Scientist: The target is the peptide-methionine (R)-S-oxide reductase MsrB from Thermomonas: MDTRNSPTTEPTWRDVLHWAREGNPPPPRRDARDEAAWRAALDPEAFRVLRGKGTEAPHSSPMCSLFEPGRYACAGCGTLLFDAASKYDSRSGWPSFTAPVAAGLVGYHADHRHGMTRIEATCQVCDGHLGHVFPDGPAPTGLRYCINALALRKLA

The starting minibinder is: NKEKEKILEKLEDLLDMLAFMIMDMHSREFQLRRKIEEVKKSKDKEEREEKIRELEKELKQAKSAKKMLFKMIKEILEIMDEIEKNQ

Co-folded model of the target and the binder:
């Protein structure tokens, strides 16, 4: 849809850093299940990633090479987060996207693990860990959303 | 048992650290490639060629380091598999 007068803008690296420091815009809704409910609803490996902030091994999923049209939903709460149109081959070993489908669906947080500060990306609806965001992506955004395949479910 | 689980937990922590290092090395490769492209646009031909050689050497080192990190992950996964099979 062409909405030339729309105020919608894709995130910039400056936006990401700002939100990580000052707080994210509110999400459109919340899914605040407790840990026991998430453990019952998720496969153990998806739970380790989404709830335990784990990172899957690089090149561990065929999703890295999947570029067919479709949408990608949070594997926890089912919120649509990414579209294949923004997916690209980063050669990093993880699924990579240039932008989420809409503002407010991905949250950004400082991640100080392992001696460096990185920007964690989360699903804002359920707070599930998705992966990290880097300023080394291609046009149009310059961003790389480096996302665990285990945190996503591809839809048609 | 508890001892086996503690060892596996430490190995998972190492896997996380290696994955983060791969992410860092990937970002460094990008930075080096962008620096090379910017230097190629420089008007000083003599400094341009010398700087490109140095940056390409650094890029090759980053790629080699990333390849080693992938190998280390593979070895750790094999160790974890052996621990699980022997208990």
């Amino acid at each position: 849809m062409d909405t030339r007068n729309s105020p919608t803008t894709e995130p910039t690296w400056r936006d990401v850093l700002h939100w990580a420091r000052e707080g994210n815009p509110p999400p459109p809704r919340r899914d605040a299940r407790d840990e026991a409910a998430w453990r019952a609803a998720l496969d153990p490996e998806a739970f380790r990633v989404l709830r335990g902030k784990g990172t899957e091994a690089p090149h561990s999923s065929p999703m890295c090479s999947l570029f067919e049209p479709g949408r990608y939903a949070c594997a926890g709460c089912g919120t649509l987060l990414f579209d294949a149109a923004s997916k690209y081959d980063s050669r990093s070993g993880w699924p990579s996207f240039t932008a989420p489908v809409a503002a407010g669906l991905v949250g950004y947080h400082a991640d100080h693990r392992h001696g460096m500060t990185r920007i964690e990306a989360t699903c804002q609806v359920c707070d599930g860990h998705l992966g990290h965001v880097f300023p080394d992506g291609p046009a149009p955004t310059g961003l790389r959303y480096c996302i665990n395949a285990l945190a996503l479910r591809k839809l048609a | 048992n508890k001892e086996k689980e503690k060892i596996l937990e430490k190995l998972e922590d190492l896997l996380d650290m290696l994955a983060f290092m791969i992410m860092d090395m990937h970002s460094r490769e990008f930075q080096l490639r962008r620096k090379i492209e910017e230097v190629k646009k420089s008007k000083d031909k003599e400094e341009r060629e010398e700087k490109i050689r140095e940056l390409e050497k650094e890029l090759k080192q980053a790629k080699s380091a990333k390849k080693m990190l992938f190998k280390m992950i593979k070895e750790i996964l094999e160790i974890m598999d052996e621990i699980e099979k022997n208990q």

Colleague: Every structure and effect here is a computer prediction, with nothing measured in a lab.

Scientist: Is predicted binding better after E84→K in the binder?

Colleague: Not better; essentially unchanged. Neither side chain at this helix 2 position makes steady contact with the target, which probably explains why reversing the charge matters so little. The starting design remains the running best.

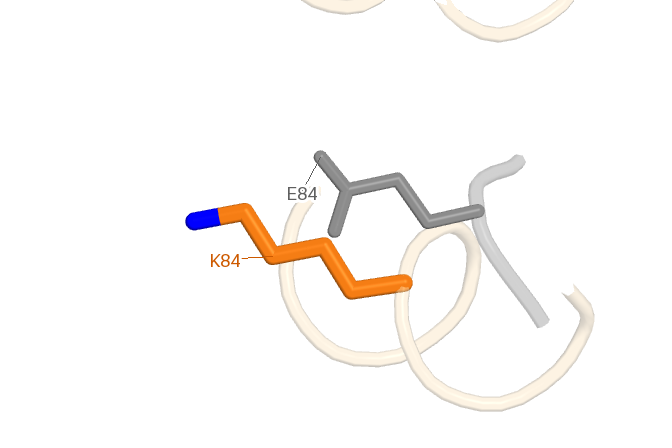
The binder's E84→K, with no target residue near enough to draw; close-ups show the old side chain gray, the new one orange and target residues blue. These views use one predicted model apiece and draw its polar contacts as dashes; the text follows the consensus of the predictions, so the two can differ.

Scientist: Do F20→Y and H26→A together weaken predicted binding?

Colleague: Yes, they do, so neither is kept. Both sit in helix 1. F20 rests against the target's R113, H114, R118 and H132, while H26 hydrogen-bonds to the backbone of target S90 and touches S92 and R144. The variant can't be placed reliably on the target. Tyrosine's extra hydroxyl may fit poorly, or alanine may give up too much, but the paired edits don't tell us which.

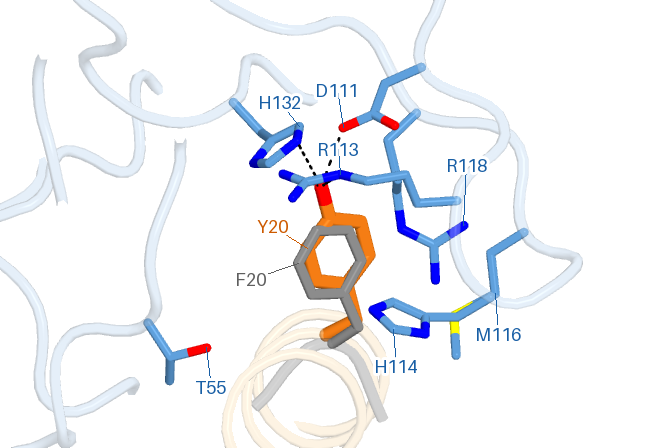
The binder's F20→Y, with target T55, D111, R113, H114, M116, R118 and H132.

Scientist: I'm tempted to drop D24→Y from the panel. Would that mean missing a better predicted binder?

Colleague: No, drop it; predicted binding declines. D24, in helix 1, forms a salt bridge with target R118 and touches M116. Tyrosine holds no steady contact. The binder's F20 picks up M116, and its S27 gains a hydrogen bond to target D136, but these apparently can't replace the charge pair.

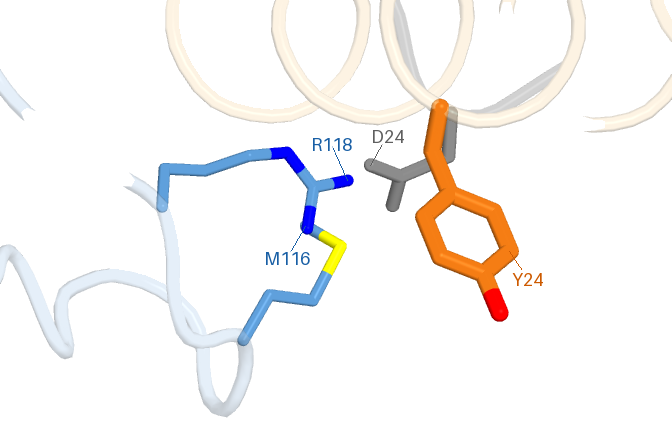
The binder's D24→Y, with target M116 and R118.

Scientist: Is predicted binding better after E12→Y with M21→A?

Colleague: Better, yes, and this variant becomes the running best. Both positions are in helix 1. E12 has no steady partner, whereas Y12 lies against target R48, and aromatic rings pair well with arginine's flat, charged end. Position 21 makes no lasting contact before or after. The new ring is a plausible explanation, but neither edit is tested alone, so the credit belongs to the pair.

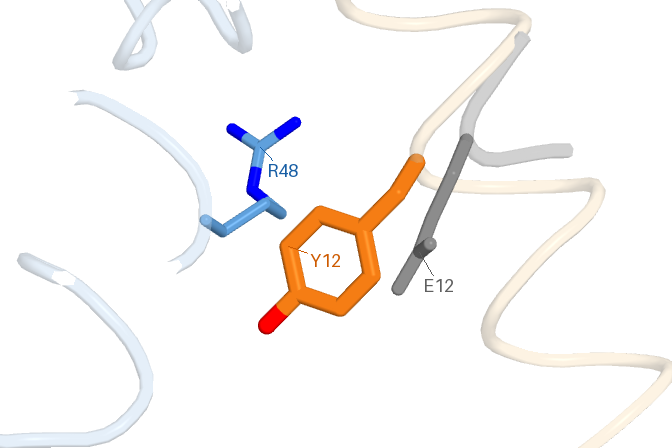
The binder's E12→Y, with target R48.

Scientist: Does L77→F weaken predicted binding?

Colleague: Yes, severely, so leucine stays. L77, in helix 2, nestles against target A57. With phenylalanine there is no trustworthy bound arrangement, so I can't describe new contacts. Both residues are hydrophobic, which suggests a problem of shape: a larger, rigid ring may not fit this spot.

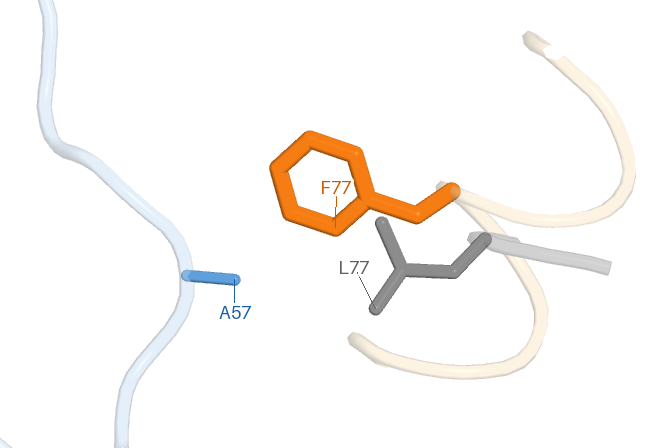
The binder's L77→F, with target A57.

Scientist: Would leaving F30→V off the panel mean missing a better binder in the predictions?

Colleague: Yes, keep it; it is predicted to bind better and becomes the running best. Valine retains phenylalanine's contact from helix 1 to target D136. The gain appears one turn along, where the binder's R34 now touches D136 and hydrogen-bonds to the backbone of D136 and G137. Removing the ring may let arginine reach that loop.

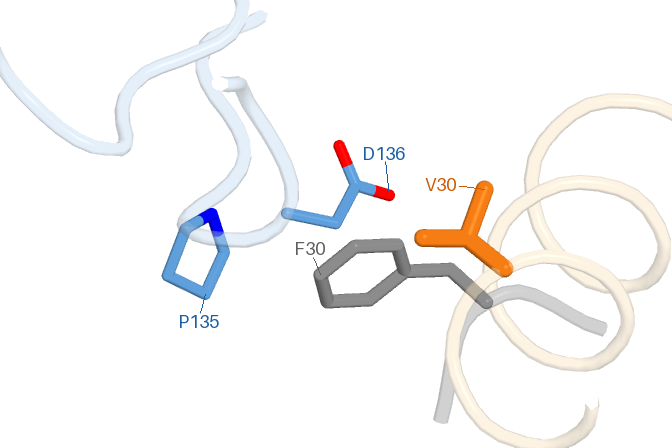
The binder's F30→V, with target P135 and D136.

Scientist: Is predicted binding better after D16→G?

Colleague: No, it's far worse, and aspartate stays. From helix 1, D16 makes a salt bridge with target R48 and a hydrogen bond to the backbone of T55. Glycine loses both and merely grazes target H114. That likely removes a polar anchor, and glycine's flexibility may also unsettle the helix.

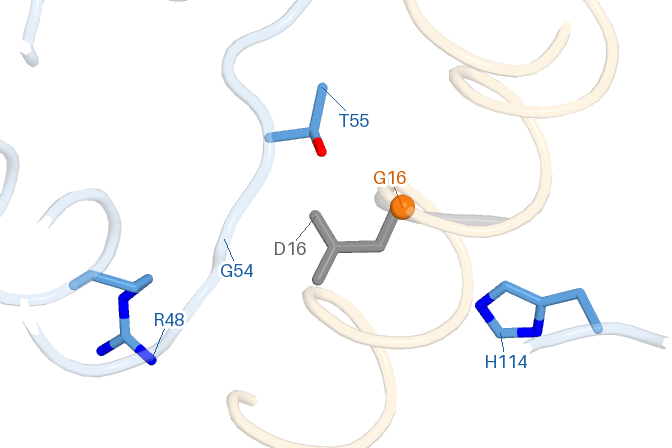
The binder's D16→G, with target R48, G54, T55 and H114.

Scientist: Does A19→V weaken predicted binding?

Colleague: Yes, it does, so alanine stays. Either residue at this helix 1 position touches target T55 and W94, but the contacts around it change. The binder's D16 lets go of target R48 and T55 and hydrogen-bonds to H114 instead. The bond between binder S27 and target D136, present in the running best, also disappears. I infer that valine's extra bulk nudges the helix out of place.

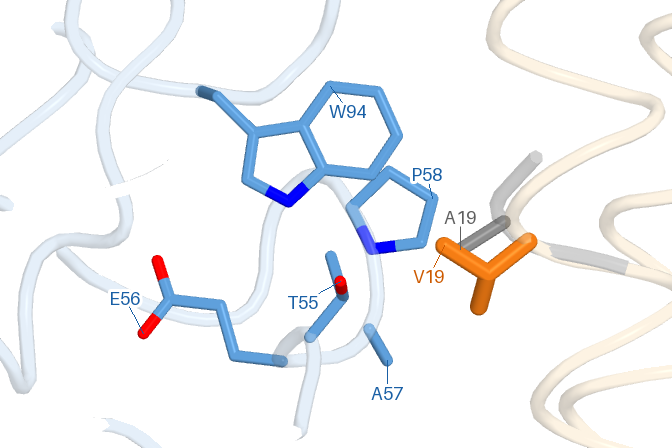
The binder's A19→V, with target T55, E56, A57, P58 and W94.

Scientist: If I drop K41→E, do I miss a predicted improvement?

Colleague: No, it is expected to bind about the same. This position lies farther along helix 1, where neither lysine nor glutamate has a steady target partner. The running best keeps lysine.

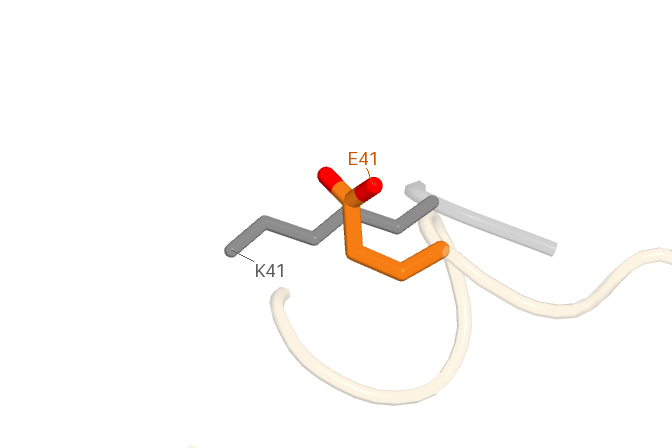
The binder's K41→E, with no target residue near enough to draw.

Scientist: Is predicted binding better after I22→V?

Colleague: Not better; about level. I22, in helix 1, leans on target W94. Valine keeps that contact and adds target P58. Both are branched hydrophobic residues, and either seems adequate beside the tryptophan ring. With no clear gain, isoleucine stays.

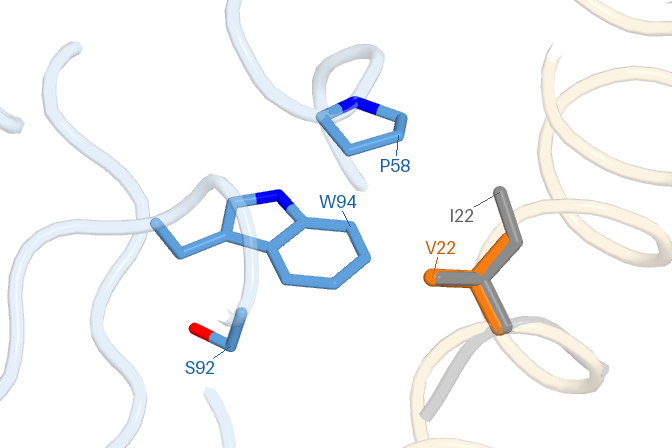
The binder's I22→V, with target P58, S92 and W94.

Scientist: Does E58→M weaken predicted binding?

Colleague: No, binding looks unaffected in the model. The binder's position 58, in helix 2, stays clear of steady target contact with either residue, so the added hydrophobic surface presumably has nothing to cover. The edit isn't carried forward.

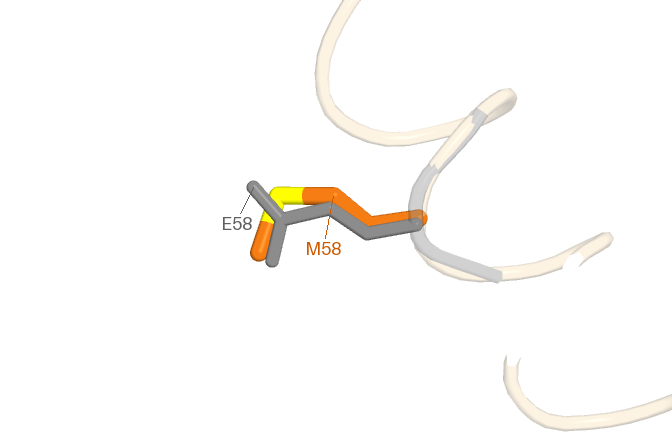
The binder's E58→M, with no target residue near enough to draw.

Scientist: I'm tempted to drop F20→L. Would I miss a better predicted binder?

Colleague: Yes, keep it; predicted binding improves, making this the running best. Of phenylalanine's target partners, R113, H114, R118 and H132, leucine retains only R118, and the binder's D24 loses target M116. However, binder L15 now reaches target A57, D16 reaches G54, and M23 reaches C146. The smaller side chain may let helix 1 settle better along its length, even though position 20 itself touches less.

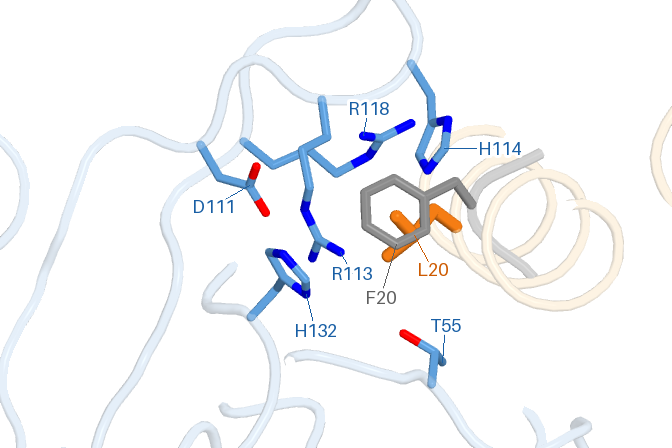
The binder's F20→L, with target T55, D111, R113, H114, R118 and H132.

Scientist: Is predicted binding better after Q61→E?

Colleague: No, it's much the same. Neither glutamine nor glutamate at this helix 2 position engages the target steadily, so the new charge appears to have little to act on. Glutamine stays.

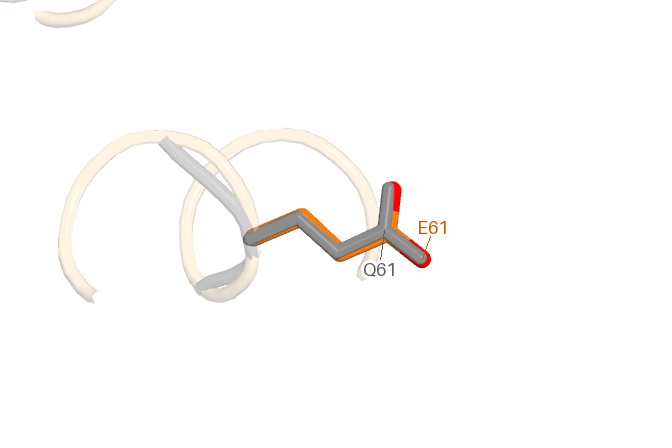
The binder's Q61→E, with no target residue near enough to draw.

Scientist: Does L20→I weaken predicted binding?

Colleague: Yes, it does, so leucine stays. Isoleucine keeps target R118 and adds H132, and binder D24 regains target M116, but binder L77 loses target A57. The two side chains are the same size, so small size alone isn't enough. Isoleucine branches closer to the backbone, which may change how the binder sits.

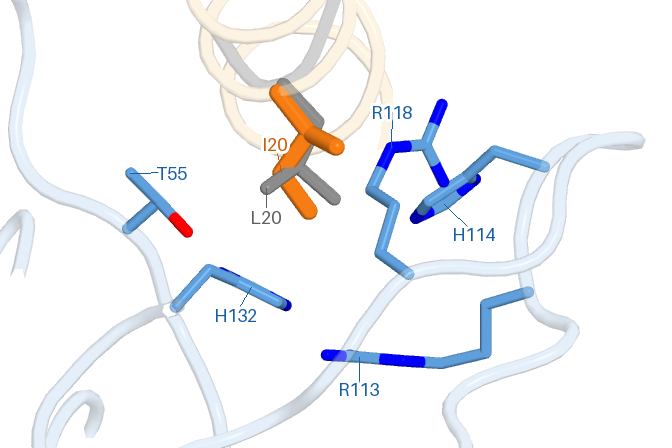
The binder's L20→I, with target T55, R113, H114, R118 and H132.

Scientist: Would dropping M17→E mean missing a better predicted binder?

Colleague: No, it is modelled as binding about the same, and methionine stays. Both side chains reach from helix 1 to target H114, so that contact doesn't seem to require a hydrophobic residue.

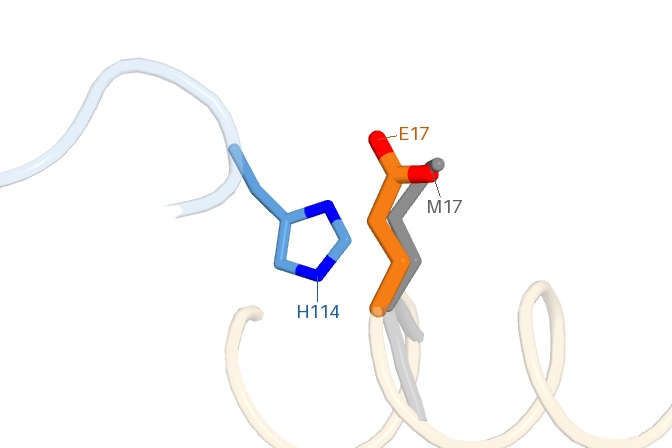
The binder's M17→E, with target H114.

Scientist: Which design is best overall?

Colleague: The one carrying E12→Y, F20→L, M21→A and F30→V. It is predicted to bind far better than the start, with a confidently modelled interface.

Its sequence is: NKEKEKILEKLYDLLDMLALAIMDMHSREVQLRRKIEEVKKSKDKEEREEKIRELEKELKQAKSAKKMLFKMIKEILEIMDEIEKNQ

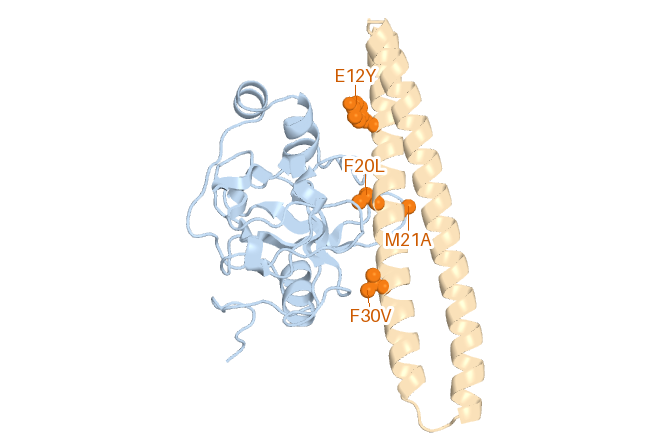
The final complex, with the target pale blue, the binder pale orange and side chains that differ from the start as orange spheres.

Scientist: What does this target want from a binder?

Colleague: The predictions favor a helix with aspartates at binder positions 16 and 24, pairing with target R48 and R118. Between them, they favor a small alanine at 19, against target T55 and W94, and leucine at 20 over phenylalanine or isoleucine. Position 22 accepts isoleucine or valine. Tyrosine at 12 lies against target R48, though its benefit is seen only together with alanine at 21. Valine at 30 is favored over phenylalanine, apparently letting binder R34 bond to the target's D136 loop.

The modelled interface also uses binder M23 against target W94, F134 and C146, H26 at the backbone of target S90, and S27 at target D136. From helix 2, F70, I73 and L77 cover the target's A57 to H59 stretch. Of these binder residues, only L77 is edited on its own.

The predictions argue against removing either aspartate, adding bulk at 19 or 77, or combining tyrosine at 20 with alanine at 26. Changing charges away from the interface offers no clear predicted gain.